Mutating a nanobody against a perlucin-like protein

The target is a perlucin-like protein from scallops (Pectinidae), possibly a single domain of it: MARNSEIIVPLKRVLSSATGCRNGWVRFENSCYFFSKDAETWAEASIMCTDLHSHLAILESTAENTFLKAEAHRFNAVGYWIDGTDLEVENVWRWTSNGDKLAFTDWGGNDPNAGTSANCLVLWRDFSYQWADEGCRRIYNFLCEMSLRQWRGRPSDRMMENSFVTKRSGNES

The starting binder is a nanobody, numbered sequentially along its chain: QVQLVESGGGLVQAGGSLRLSCAASGSTFSEYSVGWYRQAPGKQRELVAAIRSHDSKKYADSVKGRFTLSRDNAKNTVYLQMNSLKPEDTAVYYCNVYDGREYWGQGTQVTVSS

Predicted complex (target, then binder):
């Protein structure tokens, strides 16, 4: 009888396929999120998300924010960088990946209130992962986001993957 | 390196007050988050109060209105004033600082007798 890890492995794969997100990423609605285990400056965190074909997370709704705060509590890092800054214009907070001004917010305590010394957004554990403005050179874990539409679980991905492989094999000549 | 020195714990009767201090060396508190945590026997360590680098503050619901954070930047010290103490406030209280790594003090015992 199969008492080994093979039964467990298929279950893990099914759960990952059912979410549609990469292994180690969590799904909420049409997005996949990665809670890093490494801590970086905001700029390095942004680069690392880009290397994962993603961006720092953009939080646009109460439902999304509530879900992500609950997940942050499970992972329990001191803070998670997200995509917002006021680096271009002081006190004008924008998501850097899409340029939009923040509409939804979840500021903790009396934040933001640090002026030019705190230009980046962090989900901060001591505020139950409400938002805080923080110096961008400080070191925190980070939260990456990618659109589910950009992942390869679409019904046409088998055809597109074959086309992609054929295109790679056929070369651009 | 950040080094933390906690003080002010002790034994106090219910309804009494204590003031805890957390002094840091090797770093300036005004640039870092400072938190007070507590842990009672058999319980998880929990946040009591936290102050951000720019003086934003948060308190656990169980201590709101009774505990007050303050900062003395000249002394690089954060204070936790604890008033109207209750037996359920009995715990070891820890100062916590984060600068990319977490630093914890050794803890100071607070015991509130009936």
């Amino acid at each position: 009888m199969a008492r080994n890890s093979e039964i467990i492995v298929p279950l893990k794969r099914v759960l990952s396929s059912a979410t549609g997100c990469r292994n180690g990423w969590v799904r909420f609605e049409n997005s996949c999120y990665f809670f890093s285990k490494d801590a970086e400056t905001w700029a390095e965190a942004s680069i690392m998300c880009t290397d994962l074909h993603s961006h720092l997370a953009i939080l646009e709704s109460t439902a999304e924010n509530t879900f992500l705060k609950a997940e942050a509590h499970r992972f329990n890092a001191v803070g998670y960088w997200i995509d917002g800054t006021d680096l271009e214009v002081e006190n004008v907070w924008r998501w850097t990946s899409n340029g939009d001004k923040l509409a939804f917010t979840d500021w903790g305590g009396n934040d933001p209130n640090a002026g030019t010394s705190a230009n980046c957004l962090v989900l901060w554990r001591d505020f139950s992962y409400q938002w805080a403005d923080e110096g961008c050179r400080r070191i925190y874990n980070f939260l990456c986001e990618m659109s589910l539409r950009q992942w390869r679980g679409r019904p046409s991905d088998r055809m597109m993957e074959n086309s992609f492989v054929t295109k790679r094999s056929g070369n651009e000549s | 390196q950040v080094q933390l020195v906690e003080s002010g714990g002790g034994l106090v009767q219910a309804g009494g007050s204590l003031r805890l201090s957390c002094a840091a060396s090797g770093s300036t508190f005004s640039e870092y988050s400072v938190g007070w945590y507590r842990q009672a026997p058999g319980k998880q360590r929990e946040l009591v109060a936290a102050i951000r680098s720019h003086d934003s503050k948060k308190y656990a619901d169980s201590v709101k209105g009774r505990f007050t954070l303050s900062r003395d930047n000249a002394k690089n010290t954060v204070y936790l004033q604890m008033n109207s103490l209750k037996p359920e406030d009995t715990a070891v209280y820890y100062c916590n600082v984060y600068d990319g790594r977490e630093y914890w003090g050794q803890g100071t015992q607070v015991t509130v007798s009936s």

All structures and effects on binding here are computed estimates, and none has been tested by experiment.

How is binding predicted to shift, if at all, with Y98L in the binder's CDR3?

Result: It shifts far downward, so the starting design remains the parent. Y98 rests against target V78 and Y140 and hydrogen bonds to the backbone of target I139. The mutant cannot be placed with confidence, probably because leucine has neither the ring nor the hydroxyl for these contacts.

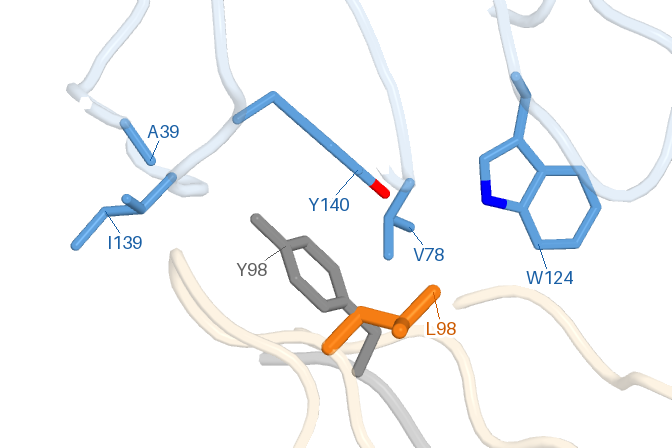
Y98L near target V78, I139 and Y140, with the old side chain gray, the new one orange and target residues blue. Dashes in these pictures mark polar contacts in a single prediction; only those that persist from model to model count as bonds in the text.

Does R52Y, in CDR2, improve the modeled fit to the target?

Result: No, predicted binding worsens greatly. R52 forms salt bridges with target D111 and E134, lies against W124, F127 and A132, and hydrogen bonds to the D133 backbone. No reliable pose emerges with tyrosine, which could cover aromatic neighbors but cannot supply the positive charge.

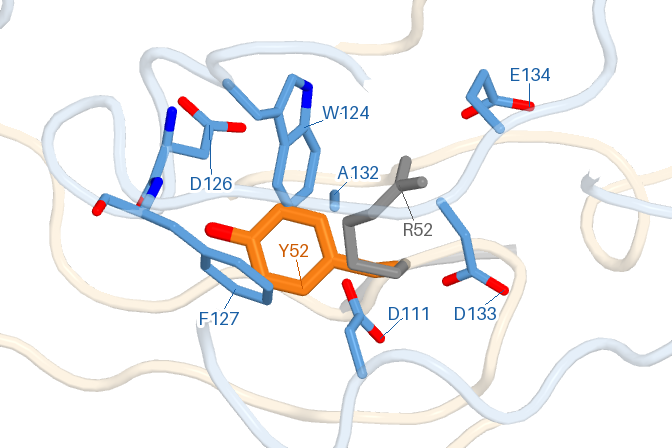
R52Y laid onto the parent's pose, near target D111, W124, F127 and E134.

If E102G were made in CDR3, would predicted binding suffer?

Result: Yes, severely. E102 pairs with the positive charge of target R125 and touches target V78. Glycine removes the side chain responsible for both, which may be why the mutant's position is uncertain.

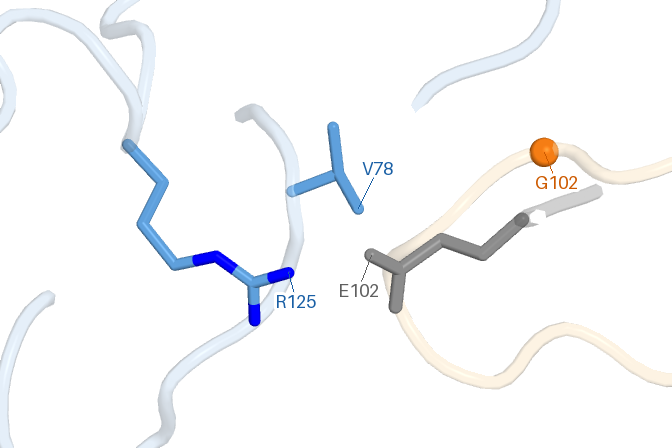
E102G beside target V78 and R125.

Is S53Y, in CDR2, likely to strengthen binding?

Result: No, it is predicted to be about neutral, and the parent stays. S53 only grazes target E134. Tyrosine hydrogen bonds to E134 and to the backbones of target S117 and G135, and leans on R138. Why these added contacts bring no gain is unclear.

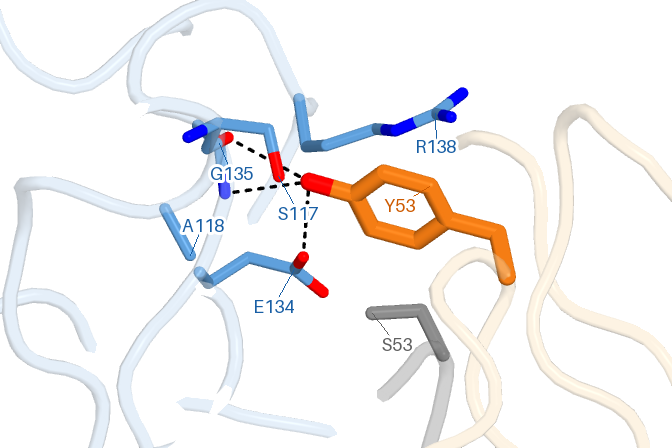
S53Y among target S117, E134, G135 and R138.

If we make H54S in CDR2, do we lose predicted affinity?

Result: No, we gain it, and this mutant becomes the parent. H54 hydrogen bonds to target D111, N113 and D133 and also touches A114. Serine concentrates on N113, bonding through both backbone and side chain. Elsewhere, binder A50 now meets target F127, binder K58 bonds to the F127 backbone, and the backbone of binder K57 bonds to target N110. The smaller residue may let the rest of CDR2 settle closer.

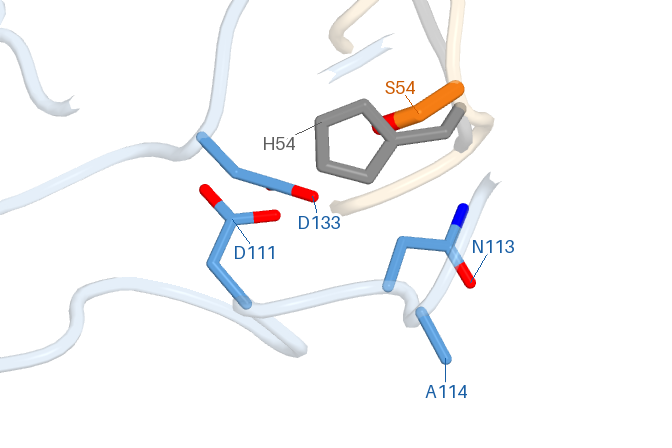
H54S near target D111, N113, A114 and D133.

Is Y32I, in CDR1, expected to damage the interface?

Result: No, binding likely holds, and the parent is unchanged. Y32 merely brushes target R138, and isoleucine makes no lasting contact, so there seems little to lose. Binder N96 gains a hydrogen bond to target R125 without evident benefit.

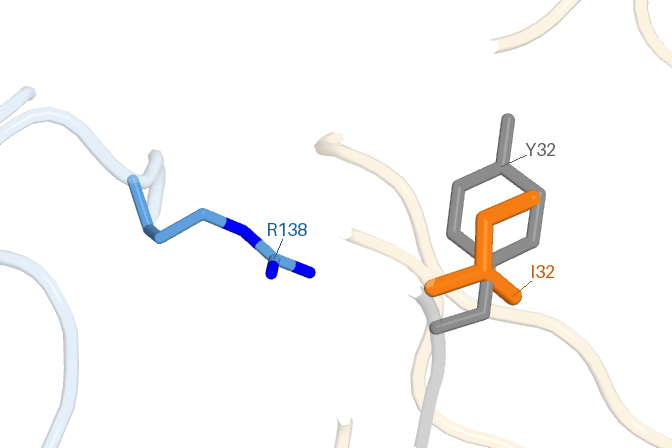
Y32I near target R138.

Which way does predicted binding move with E31N in CDR1?

Result: It hardly moves, and the mutation is not kept. In this parent, E31 hydrogen bonds to target R138 through its backbone. Asparagine only skims R138, and binder S54 stops packing against target N113. Neither contact appears essential.

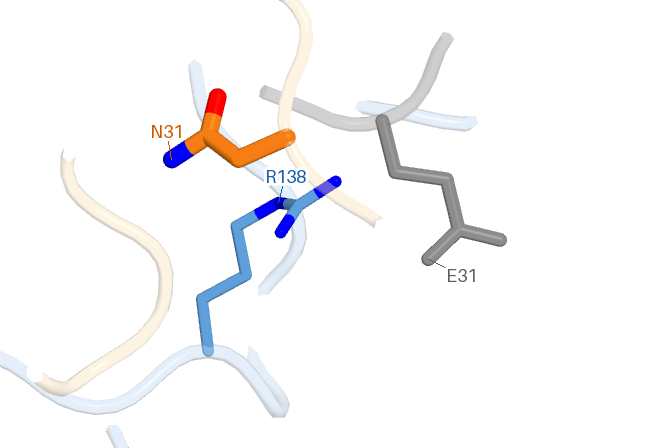
E31N beside target R138.

With serine now at binder position 54, does R52Y improve modeled complementarity?

Result: No, predicted binding is again far worse. Here R52 lies against target W124, F127 and A132 and forms a salt bridge with E134. The mutant once more lacks a dependable pose, suggesting that this site needs arginine's charge and reach in either parent.

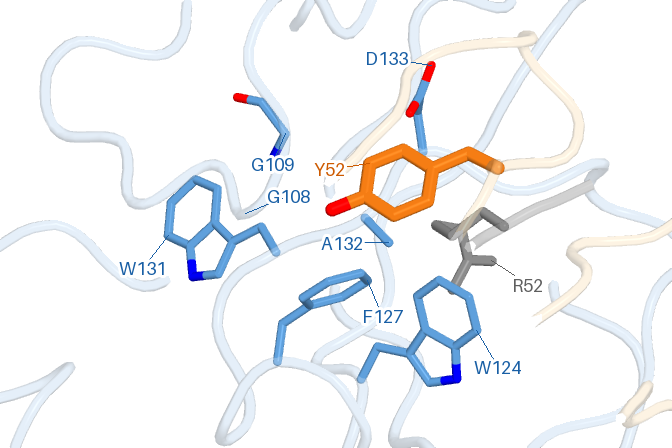
R52Y near target W124, F127, A132 and D133.

Would modeled binding suffer if S56F were made in CDR2?

Result: Yes, heavily. S56 nestles against target N110 and F127, hydrogen bonding to D111 and to the backbones of N110 and D111. Phenylalanine has no hydroxyl and is probably too bulky for this niche, and no convincing arrangement of the complex is found.

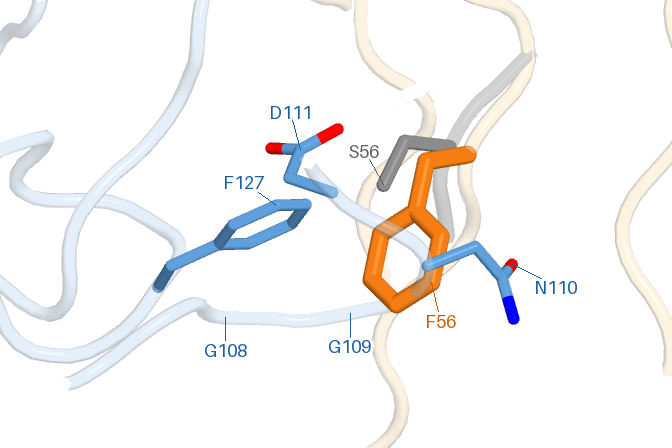
S56F laid onto the parent's pose, near target N110, D111 and F127.

Is S56R likely to make the binder hold more tightly?

Result: No, it is predicted to weaken binding greatly. In place of serine's bonds to target N110 and D111, arginine forms a salt bridge with target D133, rests on P112 and bonds to its backbone. The pose shifts: binder A50 loses target D126 and F127, and binder R52 also loses F127. The long side chain apparently finds new partners at the expense of the surrounding interface.

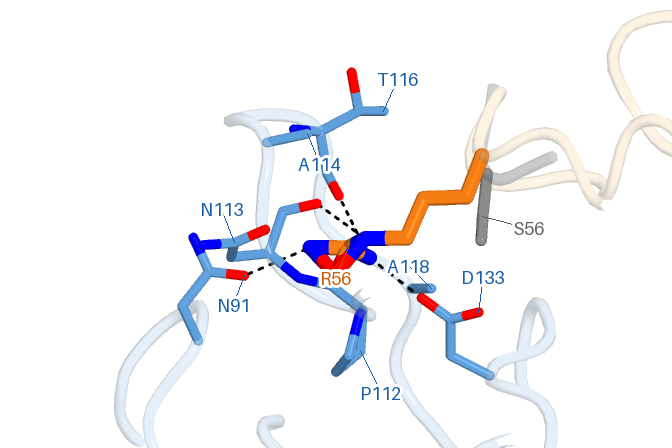
S56R near target P112, N113 and D133, with the parent laid onto the new pose.

If we make G35F in CDR1, is affinity expected to fall?

Result: Yes, sharply. G35 is only just in contact with target D126, and the mutant has no trustworthy pose. A large ring may crowd the target or the binder's own neighboring residues, though that slight contact cannot settle which.

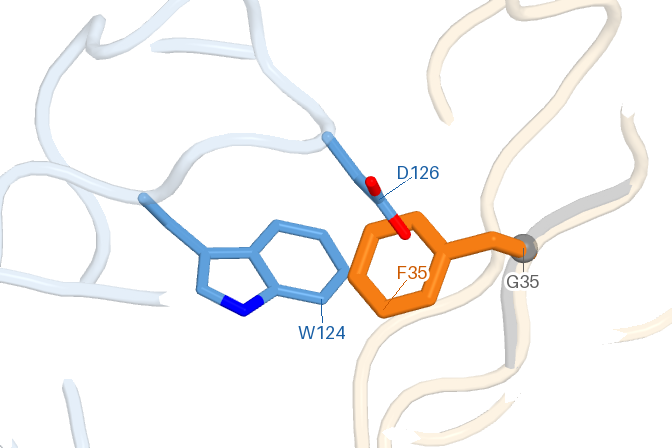
G35F laid onto the parent's pose, near target W124 and D126.

Does S53G harm the modeled interface?

Result: No, it likely benefits binding, and this mutant, carrying H54S and S53G, is the new parent. Neither serine nor glycine keeps a steady hold on the target here, and binder S54 loses its packing against target N113. The contacts do not explain the gain.

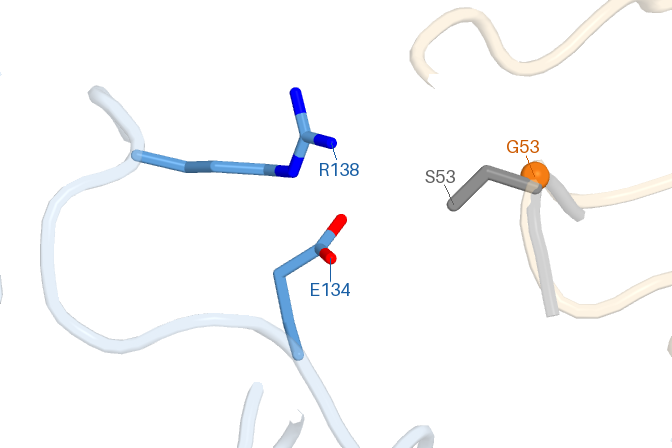
S53G near target E134 and R138.

How does K57T, in CDR2, shift predicted binding?

Result: It shifts downward. The backbone of K57 hydrogen bonds to target N110, whereas threonine only brushes target G109 and F127. Binder S54 also loses its hydrogen bonds to target N113, and binder A50 slips off F127. Since the bond to N110 comes from the backbone, threonine's branching may act by altering the loop's shape.

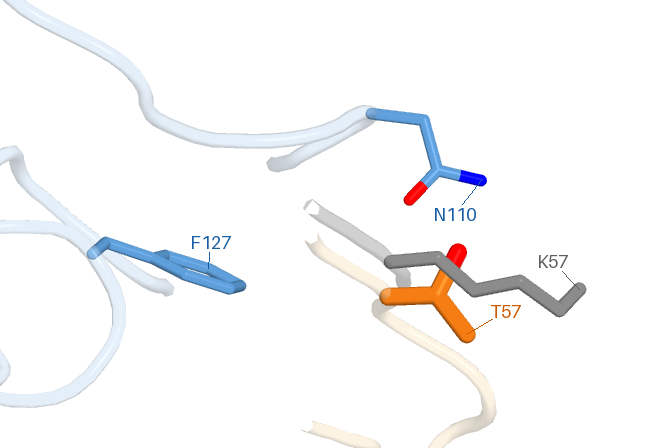
K57T near target N110 and F127.

Does S56T give a better modeled match to the target?

Result: No, predicted binding worsens, though less than with phenylalanine or arginine. Threonine retains a hydroxyl, yet serine's hydrogen bonds give way to glancing contacts with target D111, N113 and F127. Binder A50 loses F127, and binder K57 loses its bond to target N110. Even one extra methyl group seems too much here.

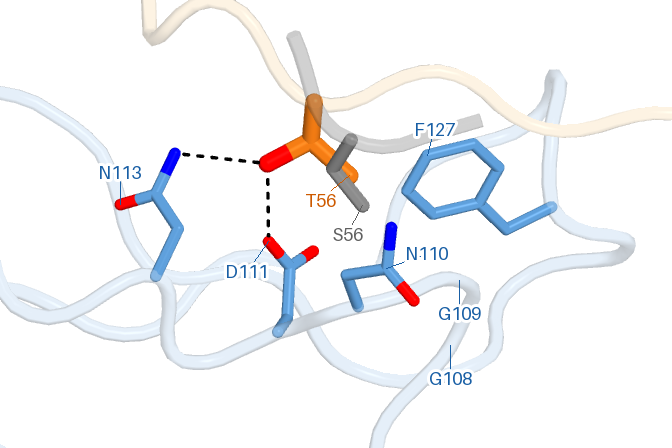
S56T among target N110, D111, N113 and F127.

If E102N were made, would binding be expected to suffer?

Result: Yes, badly. Asparagine is polar but shorter and uncharged, so it cannot reproduce the salt bridge to target R125 and may not reach V78. As with glycine, the binder's placement is unresolved, which points to a need for glutamate's charge, length or both.

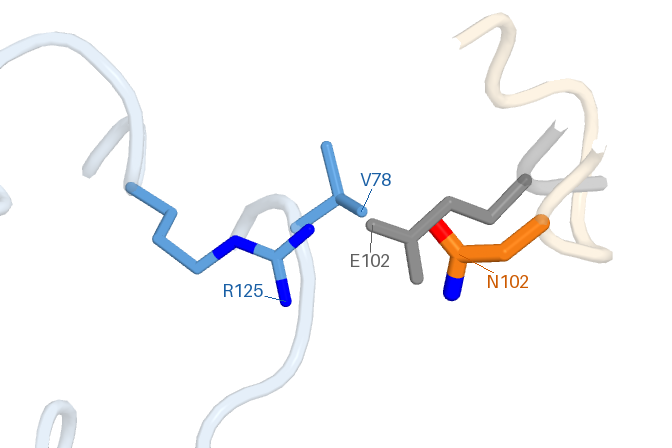
E102N beside target V78 and R125.

Is G53W likely to strengthen binding?

Result: Yes, it is predicted to, and the mutation is kept. Glycine makes no stable contact, while tryptophan spreads over target A114, S117, A118 and R138 and hydrogen bonds to E134. Its broad ring plausibly fills unused surface. Size alone is not the explanation, since glycine improves on serine and tyrosine is neutral, although tyrosine is tried only with H54 still present.

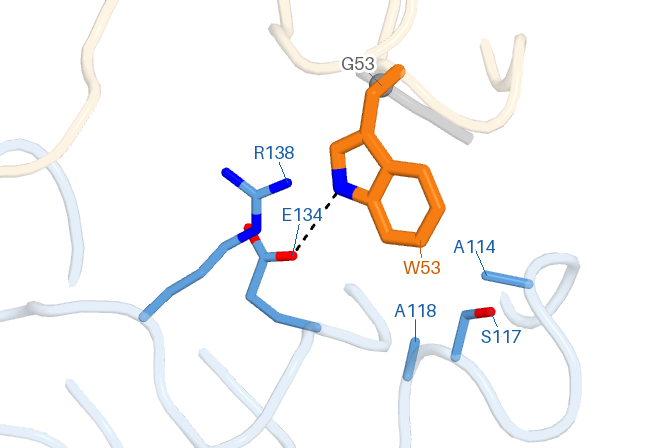
G53W among target A114, S117, A118, E134 and R138.

The best design overall carries H54S and S53W, the latter reached by way of glycine. It is predicted to bind far better than the starting design, with moderate confidence in the modeled interface.

Its sequence is: QVQLVESGGGLVQAGGSLRLSCAASGSTFSEYSVGWYRQAPGKQRELVAAIRWSDSKKYADSVKGRFTLSRDNAKNTVYLQMNSLKPEDTAVYYCNVYDGREYWGQGTQVTVSS

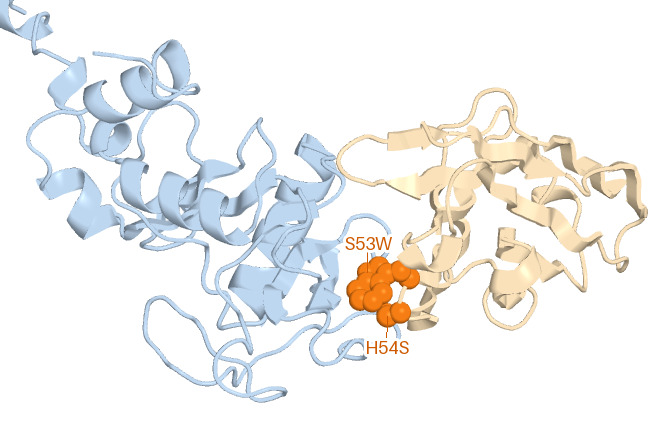
The whole final complex, with the target pale blue, the binder pale orange and side chains that differ from the start as orange spheres.

What does this target want from a binder? The predictions favor arginine at binder position 52, between the target's acidic D111 and E134 and its aromatic W124 and F127. In CDR3 they favor tyrosine at 98, against target V78, I139 and Y140, and glutamate at 102, opposite target R125. Along CDR2 they favor tryptophan at 53 and small, hydrogen-bonding serines at 54 and 56, with K57 retained so that the loop follows target N110, D111 and N113. Binder S33, Y37, L47, A50 and K58 also contact the target between W124 and Q130, but are never varied, while 31 and 32 tolerate the mutations tried.

The predictions argue against removing the charge at binder 52 or 102, exchanging the ring at 98 for leucine, enlarging 56, placing threonine at 57 or adding bulk at 35. New contacts alone do not ensure better predicted binding, especially when they displace the binder from target F127.